Client: The target is the flagellar protein FliT from Sphingomonas, possibly just one domain of it: MDEVADLQAQLVALRMAVEGTWISLLNNDPDPVAMVAKLKDANIEAVNQLDASTPNARGLRDAVAAHTAHIWGSIEWQIQHAREPQTEQ

My starting design is a 76-residue minibinder: MRKRRQIRSLRRILRFHLFLVEEFEKLPERVARVLPSLGMSPEKAEDLKKMLIEVFEKDNPFFLEVFYRQLEEAES

Co-folded model of the target and the binder:
């Protein structure tokens, strides 16, 4: 596997691990749905506040913000549906 | 009560989170090294590296804030 493919595999594995770790923590929260919504907003806002003084840095910040929103949307969706019964196929 | 099980679970979650923090700390340099081999300018790669470092530094405090709140409640 070349270095680019290995980096891509690493990123997939780390994203899955991060999502799982957050979900495990949030499942212990007394109000997981409310908490994940706050965390999503806080994480997106933190990215939007990053200093980005050049057009390239602004473009990167915008891309990071979009991916952050997507990832936290995935976490949020999983938390919202965590109490659904496990279904057979 | 079940305080000991909650605290043990929280400690396991924290240990895995800290492992992930260490793995994420290695990523910005790797990304900045690999992407220029695909044609990204060194200036863009350095900007990306800096931004990833800042992003990852912000995520850890968010996690720890929630974690310690839960630990405090489990110990009370």
């Amino acid at each position: 596997m070349d270095e680019v493919a290995d980096l891509q595999a690493q990123l997939v594995a780390l994203r899955m691990a991060v999502e799982g770790t957050w979900i495990s923590l949030l499942n212990n929260d007394p109000d997981p749905v409310a908490m994940v919504a706050k965390l999503k907003d806080a994480n997106i806002e933190a990215v939007n506040q990053l200093d980005a003084s050049t057009p390239n840095a602004r473009g990167l910040r915008d891309a990071v913000a979009a991916h952050t929103a997507h990832i936290w949307g995935s976490i949020e969706w999983q938390i919202q549906h965590a109490r659904e019964p496990q279904t057979e196929q | 009560m079940r305080k000991r099980r909650q605290i043990r679970s929280l400690r396991r979650i924290l240990r895995f989170h800290l492992f992930l923090v260490e793995e994420f700390e290695k990523l910005p340099e790797r990304v900045a090294r690999v992407l220029p081999s695909l044609g990204m300018s060194p200036e863009k790669a350095e900007d990306l590296k800096k931004m990833l470092i800042e992003v990852f530094e912000k995520d850890n405090p968010f996690f720890l804030e929630v974690f310690y709140r839960q630990l405090e409640e489990a110990e009370s």

Where does it sit?

Consultant: Its two helices lie on a largely helical, hydrophobic surface. Binder helix 1 follows the target from E3 to L25, passing L7, L14 and V18. Helix 2 covers the target's W22, L25 and A46, then reaches L50 and L60. Every structure and verdict here is computed, and none has been tested at the bench.

Client: What does M51K do to the binder?

Consultant: It underperforms badly in silico. M51, on helix 2, nestles against the target's L50, L60, R61 and V64, and with lysine the model finds no reliable placement for the binder. Burying a charge among those hydrophobic side chains, beside an arginine, is probably too costly.

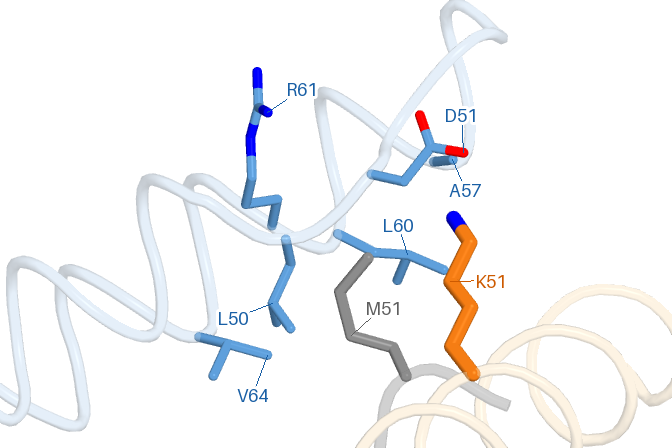
Binder edit M51K, overlaid on the earlier pose near target L50, L60, R61 and V64, with the old side chain gray, the new one orange and target residues blue. Throughout, dashed lines are the polar contacts of just the one model drawn; the discussion ignores those that don't recur across predictions.

Client: And V55L?

Consultant: This mutant is more likely to bind, by the model, and becomes the incumbent. Valine, one turn along from M51, only grazes the target's L50 and V64, whereas leucine rests against L50. The extra carbon seems to close a gap in this hydrophobic patch.

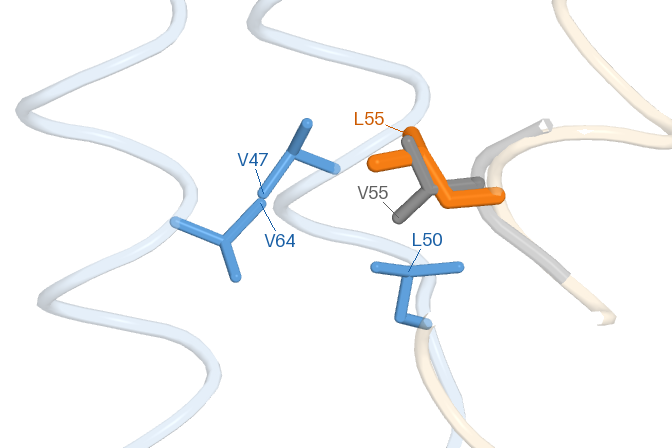
Binder edit V55L with target V47, L50 and V64.

Client: What about L20I+K44Q+F62L+Q70L?

Consultant: It draws level with the incumbent in silico, so V55L alone carries forward. On helix 1, I20 keeps the target's A17 and V18 and adds T21, while binder L10 gains target N28. On helix 2, Q44 still meets the target's N56, but L62 only skims the W22, A42 and N43 that phenylalanine covered. L70 gives up a hydrogen bond to the target's L25 backbone and picks up D29. Gains and losses may cancel.

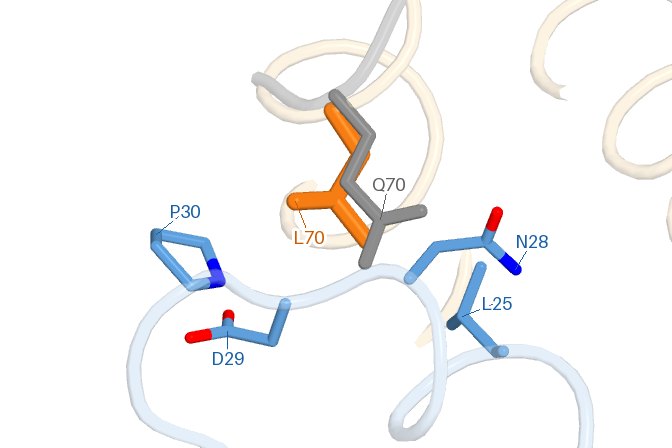
Binder edit Q70L with target L25, N28, D29 and P30.

Client: How does D47Q+F63Y+F67V+Q70R fare?

Consultant: By the model it is far less likely to bind, and has no dependable pose. In the incumbent, D47 hydrogen-bonds to the target's N56, F63 lies against its T21, W22 and L25, and both F67 and Q70 touch that L25. Disturbing so much around one leucine could be the trouble, but no edit can be singled out.

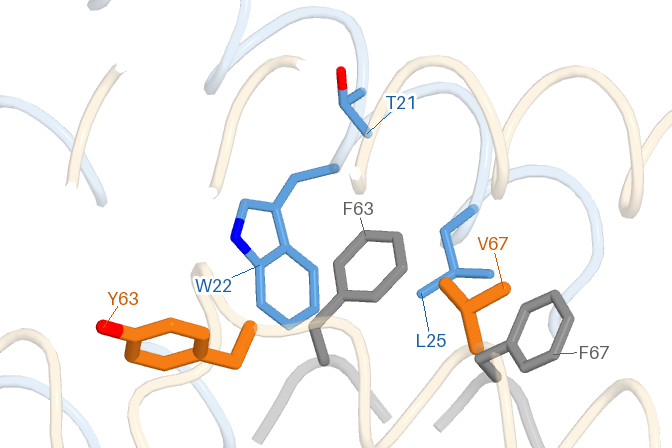
Binder edits F63Y and F67V, overlaid on the earlier pose near target T21, W22 and L25.

Client: And R30Q+M51Q+E54S+F67H?

Consultant: It underperforms heavily in silico, with no trustworthy placement. R30, on helix 1, had a salt bridge to the target's D6, which glutamine cannot form. E54 had a hydrogen bond to the target's D51 backbone, probably beyond serine's reach. M51 and F67, both against target leucines, turn polar. The M51Q edit echoes M51K, though any of these could contribute.

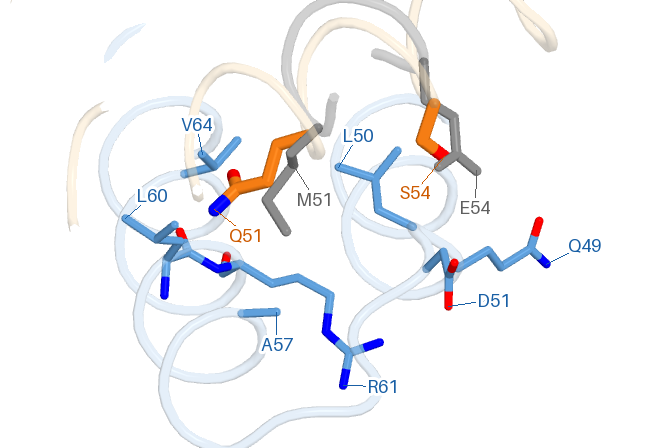
Binder edits M51Q and E54S, overlaid on the earlier pose near target L50, D51, L60 and R61.

Client: What happens with D47E?

Consultant: The model makes it less likely to bind than the incumbent. The charge is unchanged, but the hydrogen bond moves from the target's N56 to T54, in a loop. The shorter aspartate apparently fits this spot better.

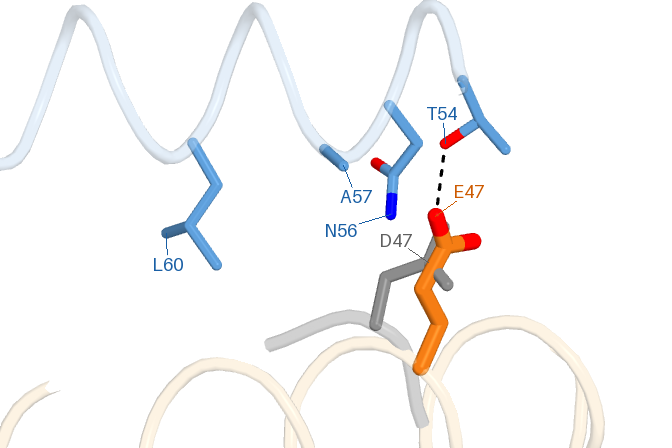
Binder edit D47E with target T54, N56, A57 and L60.

Client: What of L20Y+F24Y+S37V+F67N?

Consultant: This mutant underperforms by a wide margin in silico, and the model cannot place it with confidence. Binder L20 and F24 together cover the target's L14, A17 and V18, where tyrosines would add bulk and hydroxyls with no obvious partner. S37 only brushed the target's V4, while N67 replaces a hydrophobic partner of its L25. I suspect the tyrosines, but they are not isolated.

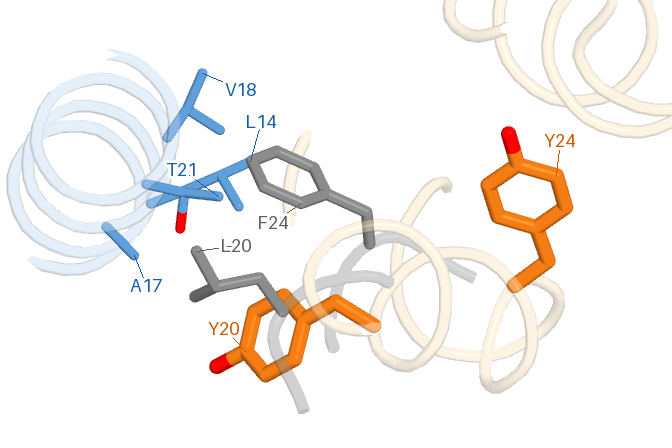
Binder edits L20Y and F24Y with target L14, A17, V18 and T21.

Client: And Q6N+F24W+R30I+F62V?

Consultant: It is much less likely to bind, by the model. N6 loses a faint contact with the target's N28, and W24, despite its size, hardly reaches L14 and V18. I30 forfeits the salt bridge to the target's D6 and the hydrogen bond to Q10, and V62 merely grazes W22 and L39. Binder L55 gains target V47, but E54, K58 and V66 all shed contacts, suggesting that both helices loosen.

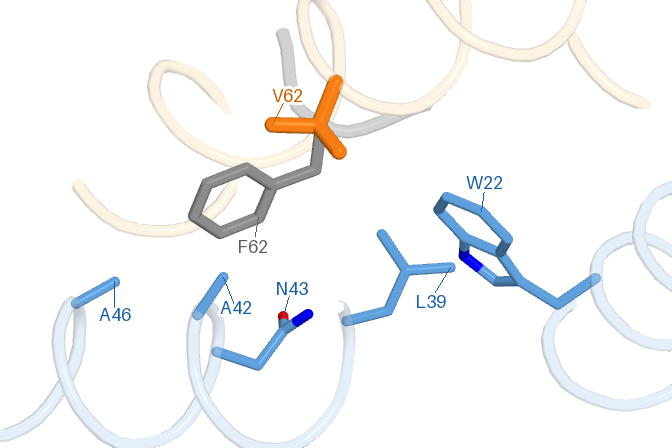
Binder edit F62V with target W22, L39, A42, N43 and A46.

Client: How about L20V?

Consultant: It underperforms the incumbent in silico. Leucine spans the target's A17 and V18, while valine retains only A17. Since isoleucine kept both, lost reach is a likelier explanation than branching near the backbone.

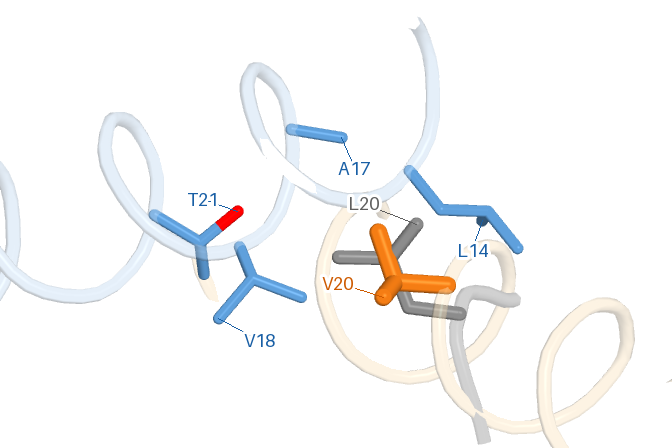
Binder edit L20V with target L14, A17, V18 and T21.

Client: And K58Y?

Consultant: Binding is less likely, by the model. This helix 2 lysine lies across the target's A46 and L50, presumably using its flexible hydrocarbon stem. Tyrosine keeps only A46, and binder F62 loses its own contact with that alanine, so the rigid ring may crowd its neighbor.

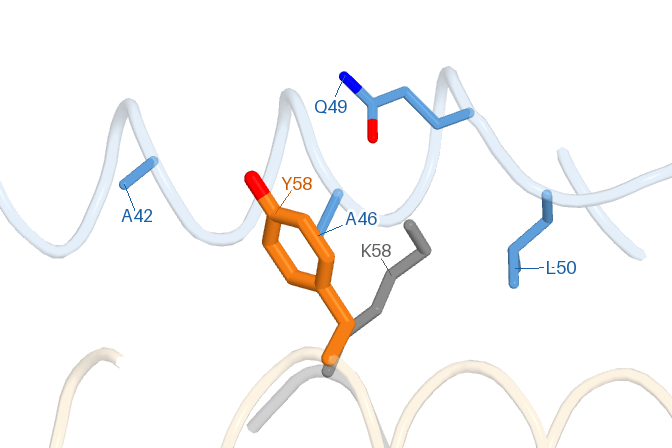
Binder edit K58Y with target A42, A46, Q49 and L50.

Client: What does L20M+L38D+L55Y+F62W give?

Consultant: A mutant that underperforms severely in silico. M20 adds the target's T21 and Y55 adds V47, but D38 sets a charge against the target's hydrophobic V4. W62 gains the target's L39 while leaving W22 and A46. The charge or the displaced ring could outweigh the new contacts, though their effects cannot be separated.

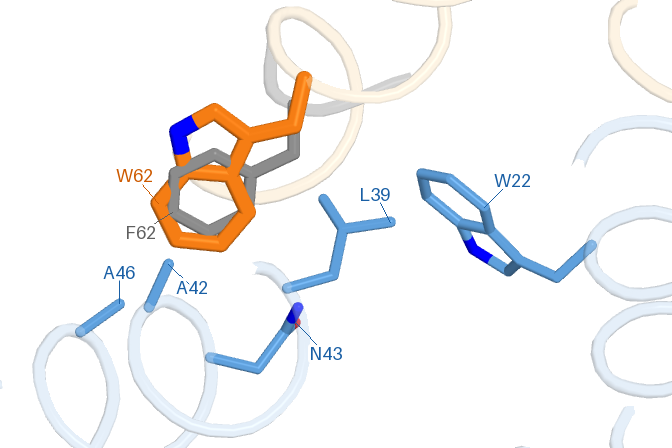
Binder edit F62W with target W22, L39, A42, N43 and A46.

Client: And R69I?

Consultant: The model rates it far less likely to bind. R69, late in helix 2, barely reaches the target's M35, and isoleucine has no lasting target contact. Elsewhere, binder K58 loses the target's A46 and L50, and F62 loses W22, while binder L10, H17 and L27 gain contacts. The binder may tilt toward helix 1, but the local contacts do not explain so large a drop.

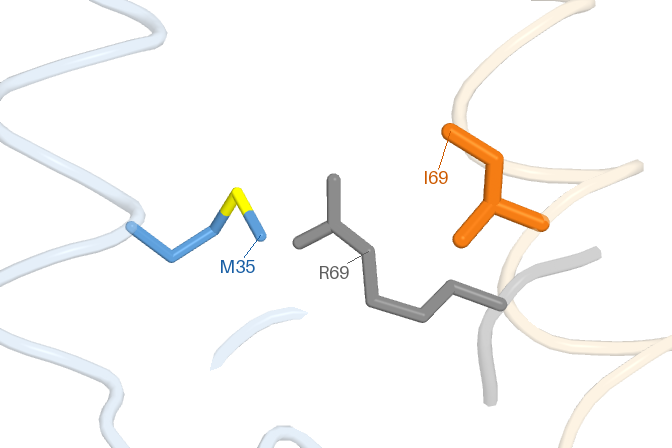
Binder edit R69I with target M35.

Client: What about D47N+M51V+L55M+Q70L?

Consultant: In silico it underperforms drastically, with no convincing pose. D47 loses its charge beside the target's N56, and L70 cannot make glutamine's hydrogen bond to the L25 backbone. Both M51 and L55 change at the target's L50. Q70L appeared earlier in a mutant that held level, so I lean toward valine being too short at 51, although that is inference.

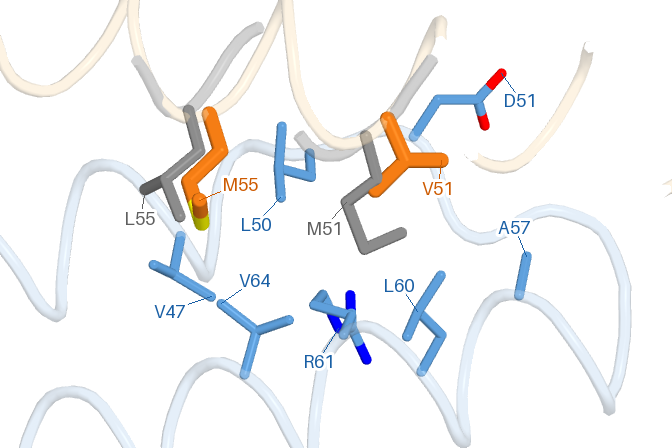
Binder edits M51V and L55M with target V47, L50, L60, R61 and V64.

Client: And H17W+R30K+D59M+F67A?

Consultant: It outperforms the incumbent in silico and takes its place, so these edits join V55L. On helix 1, histidine scarcely touched the target's T21, whereas W17 lies against V18 and T21. K30 preserves the salt bridge to the target's D6, the hydrogen bond to Q10 and the contact with L7. M59, like aspartate, only skims the target's N43, and A67 still touches L25. Binder L10 and F16 gain the target's N28 and T21, respectively. Tryptophan's broad ring is a plausible source of the gain, but the credit belongs to the set.

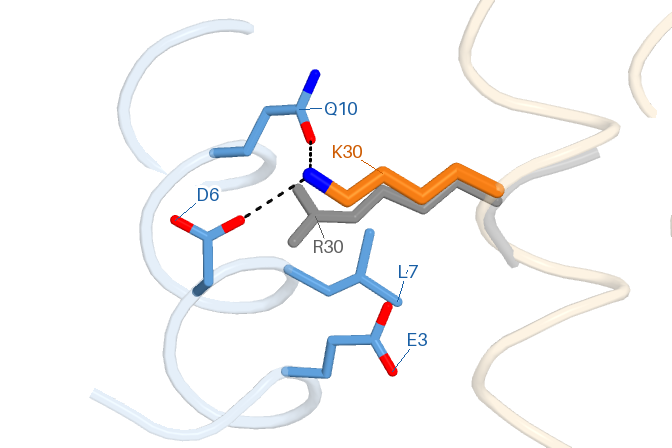
Binder edit R30K with target E3, D6, L7 and Q10.

Client: How does L27F+K30Y+L38I+F62Y compare?

Consultant: It is less likely to bind than the new incumbent, by the model. F27 spreads from the target's L11 onto L7, Q10 and L14, I38 keeps V4, and binder L35 gains target L7. However, Y30 trades the salt bridge with the target's D6 for a hydrogen bond and loses the one to Q10. Y62 holds only the target's A42, abandoning W22, N43 and A46. Those losses may outweigh the extra packing.

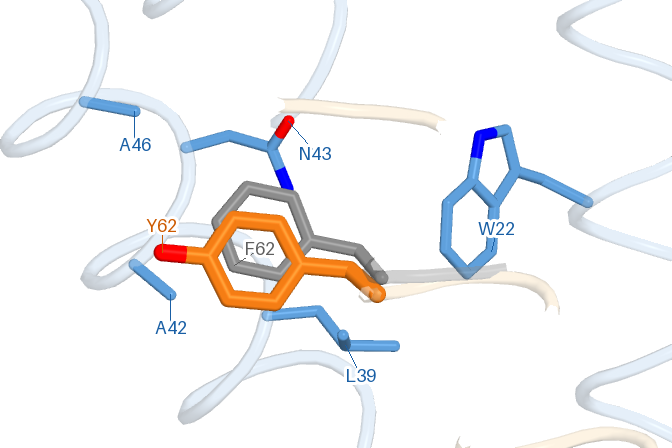
Binder edit F62Y with target W22, L39, A42, N43 and A46.

Client: And L27I?

Consultant: It neither outperforms nor underperforms in silico, and the incumbent stays. Isoleucine touches the target's Q10 and L14 as well as L11. This helix 1 position seems to accept either isomer, and touching more residues need not mean a better fit.

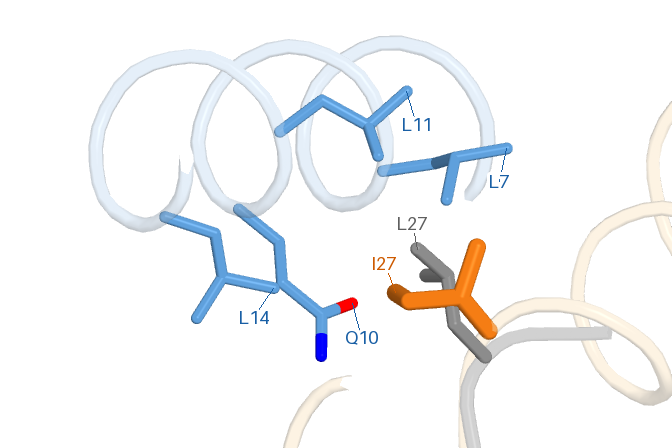
Binder edit L27I with target L7, Q10, L11 and L14.

Client: Which design comes out best?

Consultant: The one carrying H17W+R30K+V55L+D59M+F67A, which outperforms the start in silico and has a confidently predicted interface: MRKRRQIRSLRRILRFWLFLVEEFEKLPEKVARVLPSLGMSPEKAEDLKKMLIELFEKMNPFFLEVAYRQLEEAES

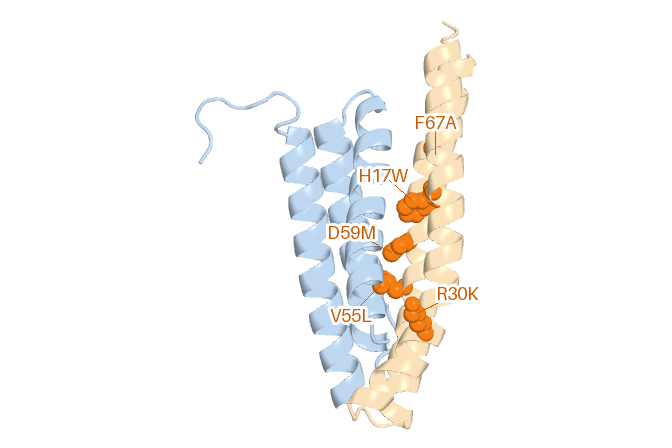
The whole final complex, with the target pale blue, the binder pale orange and side chains that differ from the start as orange spheres.

Client: So what does this target want from a binder?

Consultant: The predictions favor well-fitted hydrophobic side chains along both helices. On helix 1, that means leucine-like reach at 20 and phenylalanine at 24 over the target's L14, A17 and V18, probably helped by tryptophan at 17. Arginine or lysine at 30 supplies a partner for the target's D6.

On helix 2, they favor M51 and L55 at the target's L50 patch, the flexible K58 beside them, and F62 and F63 around the target's W22. Every replacement for F62 loosens its contact with that tryptophan, though always alongside other edits. Binder position 67 can be as small as alanine, and 27 takes leucine or isoleucine.

The predictions argue against a charge at 51, valine at 20, tyrosine at 58 and lengthening D47 to glutamate. They also favor keeping R69, even though it hardly touches the target.